Design review of an antibody Fv against L-dopachrome isomerase

This site on L-dopachrome isomerase from Streptophytina mixes acidic, basic and aliphatic side chains across helices and their neighbouring loops. The chemical problem is to cover the nonpolar surface while leaving the charged groups with either a partner or access to water. All structures and binding changes here are computed predictions, not experimental observations.

Target sequence: MPTLNLFTNIPVDAVTTSDILKDATKALSKIIGKPESYVMVVMHGGVPIVFAGTEAPAAFAEVISIGGLGQSVNAKLSSTIADILQTKLSIDSSRFYIKFFDSPRPFFGFNGTTF

Starting Fv: VH: EVQLVQSGAEVKKPGSSVKVSCKASGGSSISKVFSWVRQAPGQGLEWMGGIIVVIGSANYAQKFQGRVTITADESTSTAYMELSSLRSEDTAVYYCARLNRGPGGPNFYSWGQGTLVTVSS VL: NFMLTQPHSVSESPGKTVTISCTRSSGGIEIFGVYWYQQRPGSAPTTVIYRSTERASGVPDRFSGSIDSSSNSASLTISGLKTEDEADYYCQSSDPEKASRVFGGGTKLTVL

Co-folded model of the target and the binder:
């Protein structure tokens, strides 16, 4: 149930998208400590973004999880997702925002019901 | 500040392999991205590849695809570069570099001291 | 898939100003940014400029980086030139399609 929703103004081709989805899946699973079979990563490339008055490469992300979040985990996720974005898309970490959301089980739906 | 210490110089025969290590020490909240760059005698810098240590995700320059393997050990903060099927033109100094990133800090690479690999018949 | 082109060498007298260019063959240089490295003989490179214009820690303010979008180039400018500035200078930028790095060919700066 760890979910990453990722937006960038960089257009991303199919091969690079696949690499990012794979790397991000590993990062969420390893750092949050949940199986990859429960991980979802959503990628939105080529989305208009302005940050600090400029359209230079930038990104925004949201991480949603039922538990497993906290100061240490969130710092490691922030750093690791920034590394993926810089490596794969050349987006500087100073132009990347990430927000973390801890979800109660009843507020997260799956398989036609909640957790 | 992070320091990068590489393994010692090596002399190799054509057709063999070499594995160079790069250990990071110091720093607390820094990026775990390593890059490998080589420099043949009298030549410029040439990027070989890099790795995101936390997830073990490596990328390689096309020229080295199939001959280079980059790995890392997060627990020891060490990256490794292995180059196989060595030829005389692989004689070079091999550098590791690590991206520094801290809260509110600069976002630039620090370099290891270099490892001379000599390939001679 | 792109190239960074630098002059092979530049020279200038102490106290003067020198500019080293770095031209990107495709893709906007201001979008992907540029790093500049200094390498003295027998030494590892050190970062001088990151994110096109930012000085690395400990780098004198007589070093500056700039971008010219119209020529798709970056420049490293060294004012008040000193003999200790004699080194090779490399620019570097990124290829996001291949998750790779590209270096320019390097520029040998001679201080006469």
């Amino acid at each position: 149930m760890p979910t990453l929703n990722l937006f960038t103004n960089i257009p991303v081709d199919a091969v690079t998208t696949s690499d990012i989805l794979k790397d991000a899946t590993k990062a969420l699973s390893k750092i949050i400590g949940k199986p990859e079979s429960y991980v979802m990563v959503v990628m939105h490339g080529g989305v208009p973004i302005v940050f600090a008055g400029t359209e230079a490469p930038a990104a925004f992300a949201e991480v949603i999880s039922i538990g497993g979040l906290g100061q240490s985990v969130n710092a490691k996720l922030s750093s690791t997702i920034a590394d993926i974005l810089q490596t794969k898309l050349s987006i500087d970490s100073s132009r990347f925002y990430i927000k973390f959301f801890d979800s109660p089980r009843p507020f997260f739906g799956f398989n036609g019901t909640t957790f | 500040e992070v320091q990068l210490v590489q393994s010692g110089a090596e002399v190799k025969k054509p057709g063999s392999s070499v594995k160079v290590s790069c250990k990071a020490s110091g720093g607390s909240s820094i990026s775990k991205v390593f890059s490998w760059v080589r420099q043949a005698p009298g030549q410029g810098l040439e990027w070989m590849g890099g790795i995101i240590v936390v997830i073990g995700s490596a990328n390689y320059a096309q020229k080295f695809q199939g001959r280079v393997t980059i790995t890392a050990d997060e627990s020891t903060s060490t990256a490794y570069m292995e180059l196989s099927s060595l030829r005389s033109e692989d004689t070079a100094v091999y550098y590791c570099a690590r991206l520094n990133r801290g809260p509110g800090g600069p976002n630039f690479y620090s370099w290891g001291q270099g490892t001379l690999v000599t390939v001679s018949s | 898939n792109f190239m960074l082109t630098q002059p092979h060498s530049v020279s200038e007298s102490p106290g003067k100003t020198v500019t080293i260019s770095c031209t990107r063959s495709s893709g906007g240089i201001e979008i992907f940014g540029v790093y500049w490295y200094q390498q003295r003989p027998g030494s590892a490179p050190t970062t001088v400029i990151y994110r096109s214009t930012e000085r690395a820690s400990g780098v004198p303010d007589r070093f500056s980086g700039s971008i010219d979008s119209s020529s798709n180039s970056a420049s490293l400018t060294i004012s008040g030139l000193k003999t200790e500035d004699e080194a090779d200078y490399y620019c570097q930028s990124s290829d996001p399609e291949k998750a790779s790095r590209v270096f320019g060919g390097g520029t040998k700066l001679t201080v006469l």

Numbering runs sequentially along each chain, without an antibody scheme. Binder residues are marked VH or VL, and all others belong to the target. Each candidate is built on and compared with the working design, the best so far, which is initially the starting Fv.

1. VL A99->S adds a hydroxyl to a CDR-L3 alanine that only grazes target T87 and K88. Compared with the working design, the mutation produces equivalent predicted binding and is not kept. Serine skims the same residues, and its hydroxyl apparently finds no useful partner.

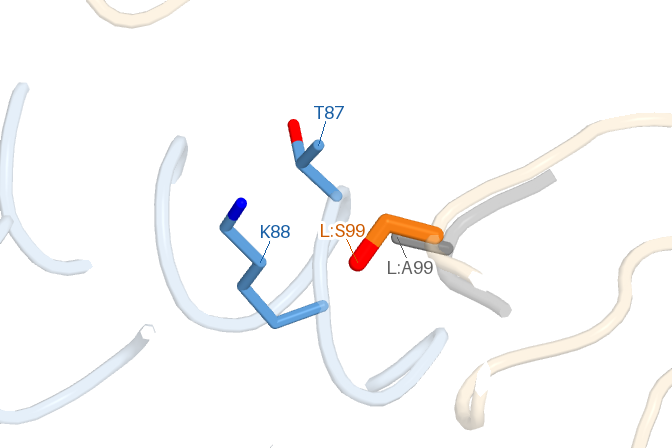
VL A99->S beside target T87 and K88, with the old side chain gray, the new one orange and the target residues blue. Each close-up shows one of several predicted models, with close polar atoms joined by dashes; the discussion ignores those that don't recur across predictions.

2. VH I55->E puts an acid in CDR-H2, where the isoleucine rests against target D23, K26, A27 and I84. With it in place, predicted binding is far weaker than for the working design, which stands. The complex cannot be modelled reliably, so the new contacts are unknown. A likely cost is the burial of a carboxylate against nonpolar surface and near the acidic D23.

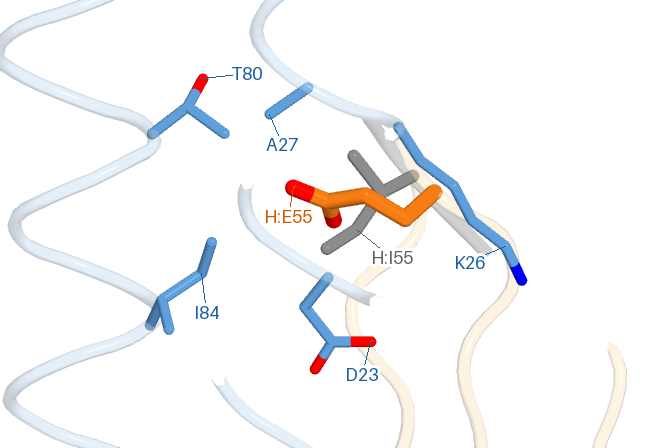
VH I55->E with target D23, K26, A27, T80 and I84.

3. VH V54->Y in CDR-H2 comes with VH L99->Q in CDR-H3. The valine has a backbone hydrogen bond to target K30 and touches I31, K76 and T80, while the leucine lies against Q86. Carrying both mutations, the binder is essentially unchanged in predicted binding, and neither is kept. Tyrosine retains the backbone bond and the I31 and K76 packing, leaves T80 and hydrogen-bonds to K76. Glutamine hardly reaches D83 and Q86. The VH N59 hydrogen bond to K88 and the VH E74 salt bridge to K76 disappear, so gains and losses may cancel.

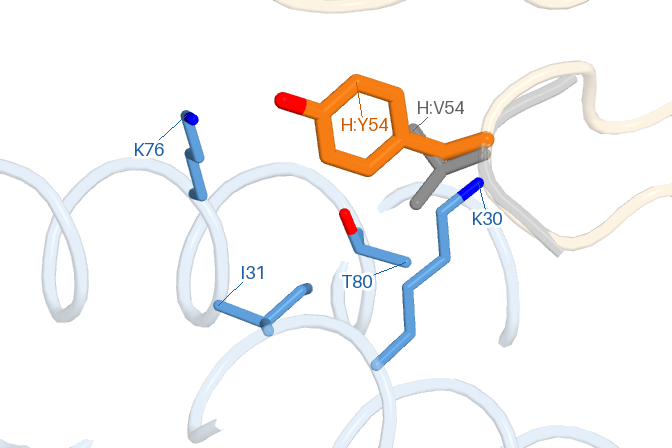
VH V54->Y with target K30, I31, K76 and T80.

4. VH S31->V replaces a CDR-H1 serine that hydrogen-bonds to target D83. The mutation produces looser predicted binding than the working design and is dropped. Valine makes no lasting contact with the target. It has no hydroxyl to offer the carboxylate, which probably accounts for the loss.

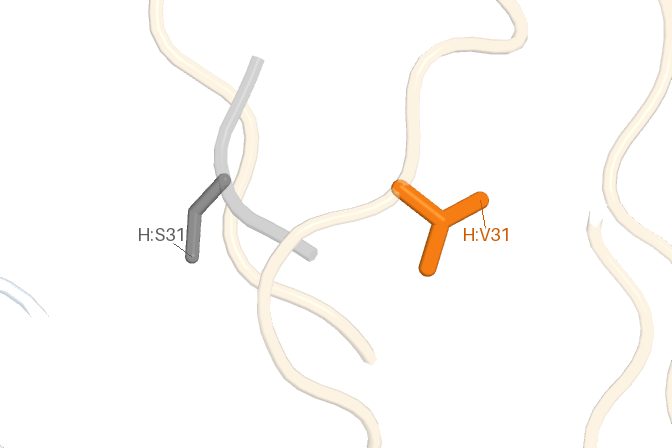
VH S31->V, with the old binder laid onto the new pose and no target residue near enough to draw.

5. VH I52->L in CDR-H2 is paired with VL R101->G in CDR-L3. The isoleucine sits against target D83, I84 and T87, and the arginine just brushes Q86 and T87. With both in place, modelled binding is weaker than for the working design, so neither is kept. Leucine retains D83 and I84 but not T87, and glycine has no stable contact. VH V33 picks up T87, while VH I55 loses I84. The altered branching may disturb packing, or glycine may loosen its loop, but the effects cannot be separated.

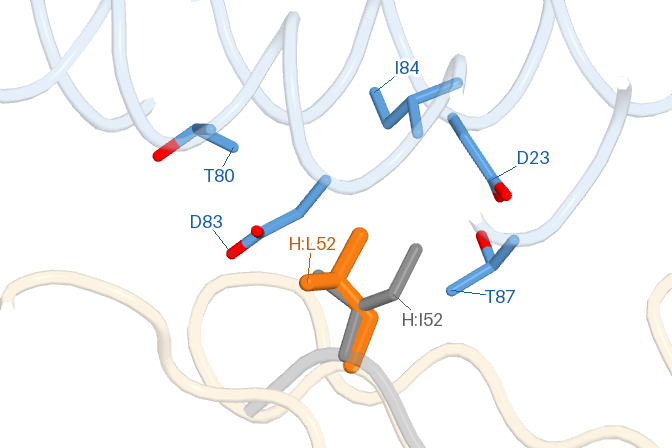
VH I52->L with target D23, T80, D83, I84 and T87.

6. VH V33->Y enlarges a CDR-H1 residue that leans on target D83. Carrying it, the binder is predicted to bind about as well as the working design, which stays. Tyrosine lies against T87 instead, and VH N59 loses its hydrogen bond to K88. The ring seems to fit by trading contacts, with no net benefit.

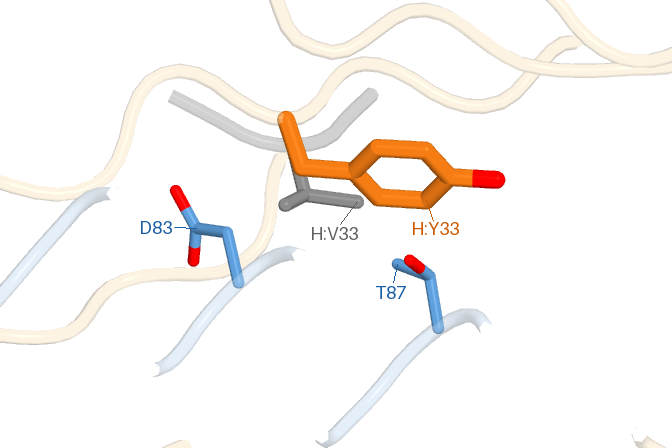
VH V33->Y with target D83 and T87.

7. VH V54->R is combined with VL R51->H in CDR-L2. The valine touches target I31, K76 and T80 and has its backbone bond to K30. VL R51 lies against D92, forms a salt bridge with it and hydrogen-bonds to S94. The pair produces predicted binding equivalent to that of the working design and is set aside. VH R54 preserves the valine's contacts and adds a hydrogen bond to T80, while VL H51 touches and hydrogen-bonds to D92. The links from VH N59 to K88 and VH E74 to K76 are lost. Both mutations may be tolerated, or one may offset the other.

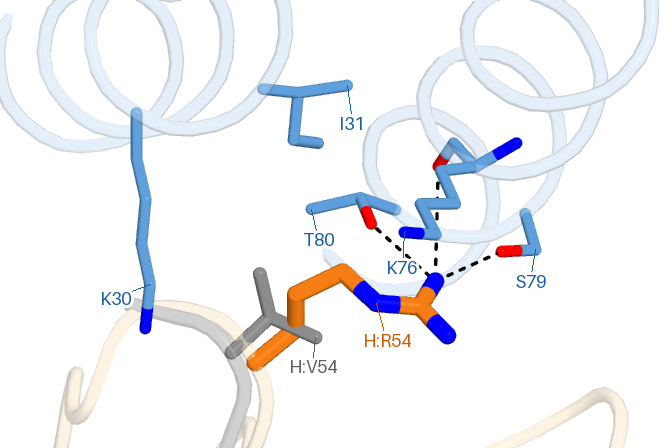
VH V54->R with target K30, I31, K76, S79 and T80.

8. VH V54->T comes with VL I31->Y in CDR-L1. The valine contacts target K30, I31, K76 and T80, while the VL isoleucine scarcely reaches P57. With both in place, predicted binding is stronger, and this candidate becomes the working design. Threonine keeps the backbone bond to K30 but rests only against T80, and tyrosine now settles against P57. Aromatic rings pair well with proline, and threonine may suit its partly polar surroundings, so either or both could supply the gain.

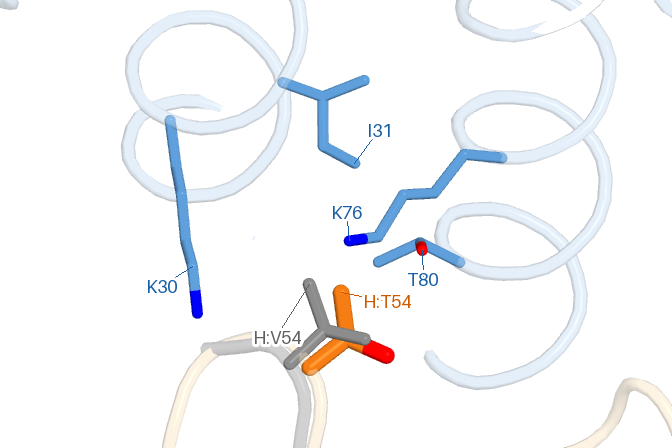
VH V54->T with target K30, I31, K76 and T80.

9. VH I55->M is joined by VL Y35->S in CDR-L1. The isoleucine nestles among target D23, K26, A27 and I84, and the tyrosine makes only glancing contact with Q86. Carrying both, the binder is severely impaired in predicted binding, and the pair is discarded. No dependable bound structure emerges to explain this. Flexible methionine may fill the space poorly, or removing the ring may deprive nearby loops of support.

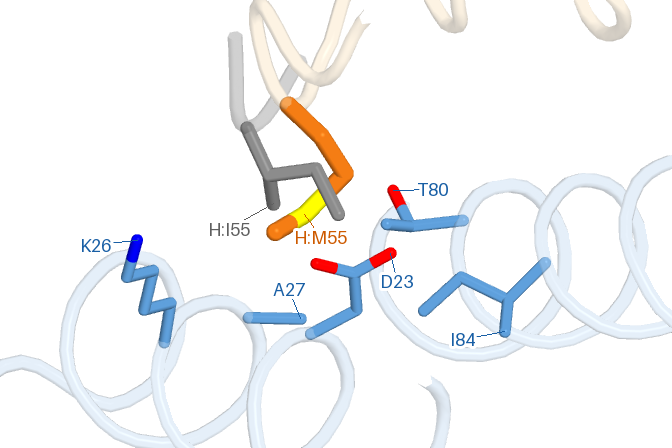
VH I55->M with target D23, K26, A27, T80 and I84.

10. VH I55->L moves the branch point of the side chain facing target D23, K26, A27 and I84. Compared with the working design, it produces looser predicted binding, so isoleucine stays. Leucine touches all the same residues and T80 too, so the contacts alone do not explain the result. The position may be sensitive to exact shape as well as hydrophobicity.

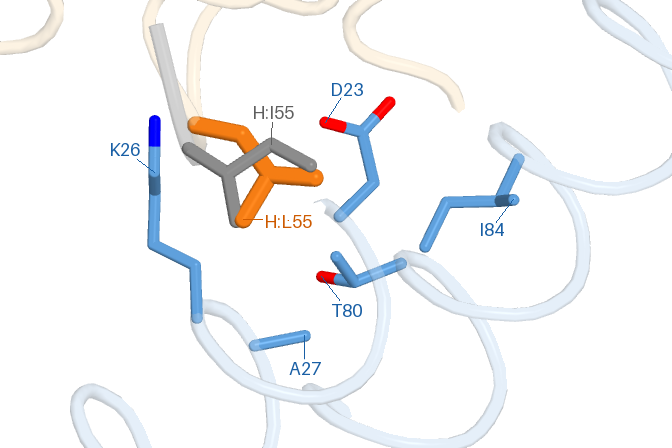
VH I55->L with target D23, K26, A27, T80 and I84.

11. VL A99->G removes a methyl group that, in the current working design, lies against target K88. With glycine in place, computed binding is weaker, and the mutation is dropped. Glycine only skims T87 and K88, although VL Y31 gains contact with A56. Since serine is tolerated in candidate 1, a beta carbon here probably helps by supplying a little packing or by restraining the loop.

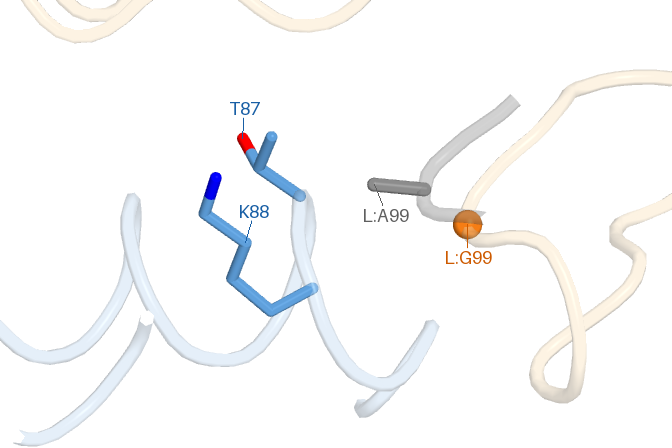
VL A99->G with target T87 and K88.

12. VH I30->N changes a CDR-H1 isoleucine that touches target S79 and has a backbone hydrogen bond to it. Carrying asparagine, the binder is improved in predicted binding and becomes the working design. The new residue still touches S79 but lacks the backbone bond, and VH V33 gains packing against T87. A polar side chain may suit the surface by S79 better, or a small loop adjustment may improve the neighbouring fit.

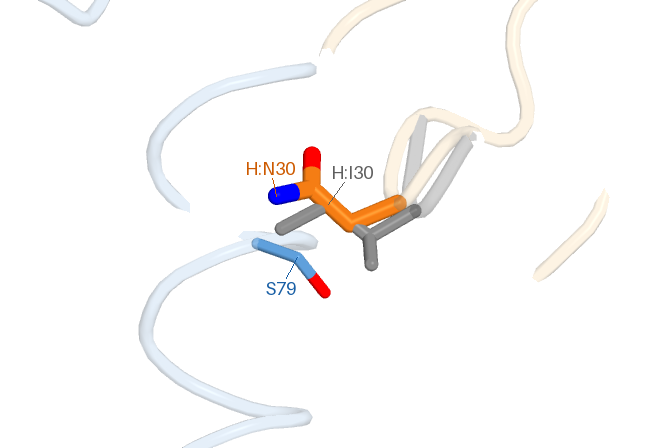
VH I30->N with target S79.

13. VH I55->K and VL R51->K place lysines at separate parts of the site. The isoleucine covers target D23, K26, A27 and I84, and the arginine touches and forms a salt bridge with D92. Together they produce far looser predicted binding than the working design, and neither is kept. The binding geometry is too uncertain to assign contacts. Burying a charge at VH 55 is a plausible cause, consistent with candidate 2, though the VL mutation may contribute.

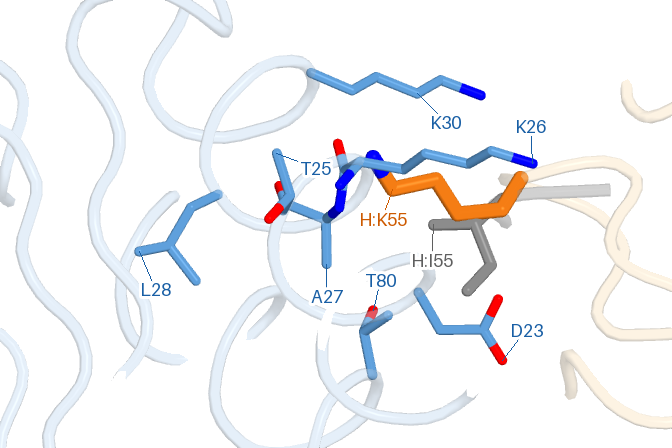
VH I55->K, laid onto the earlier design's pose, with target D23, T25, K26, A27, L28, K30 and T80.

14. VL E30->D and VL G33->P alter CDR-L1 residues that have no persistent contact with the target. With both in place, predicted binding is stronger, and both enter the working design. Aspartate remains out of steady contact, and proline just grazes S90 and D92. VL Y35 gains a hydrogen bond to Q86, while VH E74 loses its salt bridge to K76. Proline may hold the loop in a useful shape, but neither mutation is tested alone.

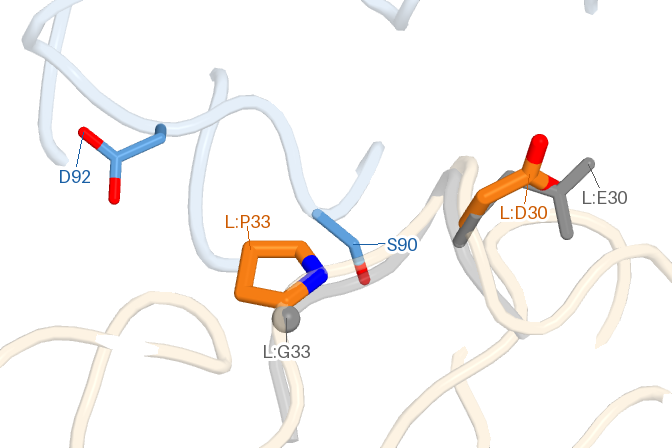
VL G33->P and VL E30->D with target S90 and D92.

15. VL A99->S returns in a background where the alanine has no consistent target contact. Carrying it, the binder is effectively unchanged in predicted binding, and alanine stays. Serine makes no lasting contact either, which again suggests that its hydroxyl has little to do here.

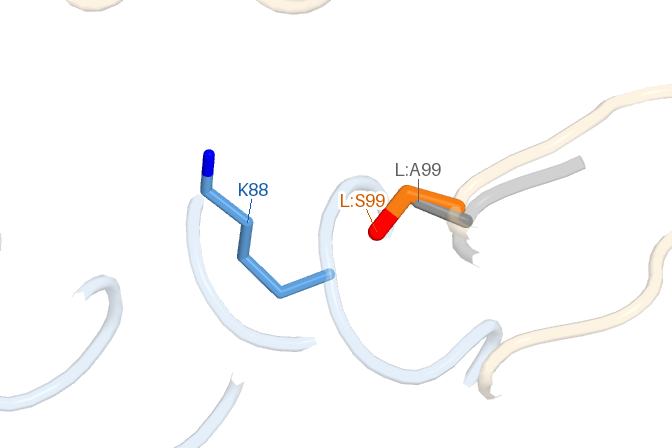
VL A99->S with target K88.

The best design overall is candidate 14, which carries VH I30->N, VH V54->T, VL E30->D, VL I31->Y and VL G33->P. It is predicted to bind far better than the starting Fv, and its interface is modelled with confidence.

Final Fv: VH: EVQLVQSGAEVKKPGSSVKVSCKASGGSSNSKVFSWVRQAPGQGLEWMGGIIVTIGSANYAQKFQGRVTITADESTSTAYMELSSLRSEDTAVYYCARLNRGPGGPNFYSWGQGTLVTVSS VL: NFMLTQPHSVSESPGKTVTISCTRSSGGIDYFPVYWYQQRPGSAPTTVIYRSTERASGVPDRFSGSIDSSSNSASLTISGLKTEDEADYYCQSSDPEKASRVFGGGTKLTVL

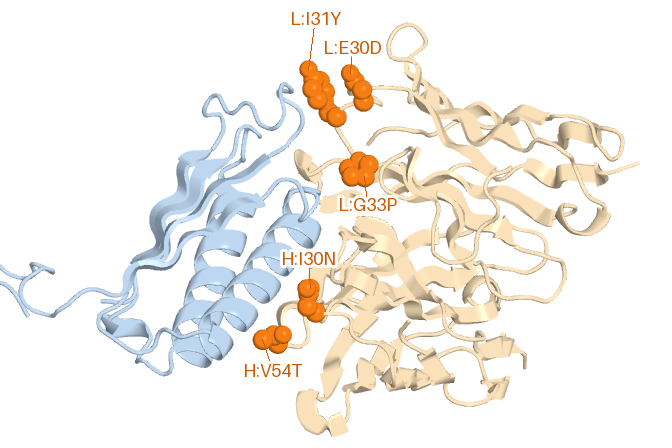
The whole final complex, with the target pale blue, the binder pale orange and the side chains that differ from the start as orange spheres.

On the target's helices, the predictions favor closely fitted aliphatic side chains. VH 55 prefers isoleucine against D23, K26, A27 and I84, and VH I52 covers D83, I84 and T87, though its replacement is tested only in a pair. Beside this packing, D83 is served by hydrogen bonds from VH S31 and the VH K32 backbone and by a salt bridge from VH R101. Asparagine is favored over isoleucine at VH 30, next to S79. VH 54 appears permissive, keeping its backbone bond to K30 with every side chain tried.

Toward the target's loops, the favored design sets the aromatic VL Y31 and VL F32 against P57 and the cationic VL R51 against D92. VH N107 and VL Y35 hydrogen-bond to nearby Q86, and CDR-L1 carries VL D30 and VL P33 together. Alanine or serine suits VL 99. The predictions argue against glycine there, against trading the VH S31 hydroxyl for a nonpolar group, and above all against charge or altered shape at VH 55.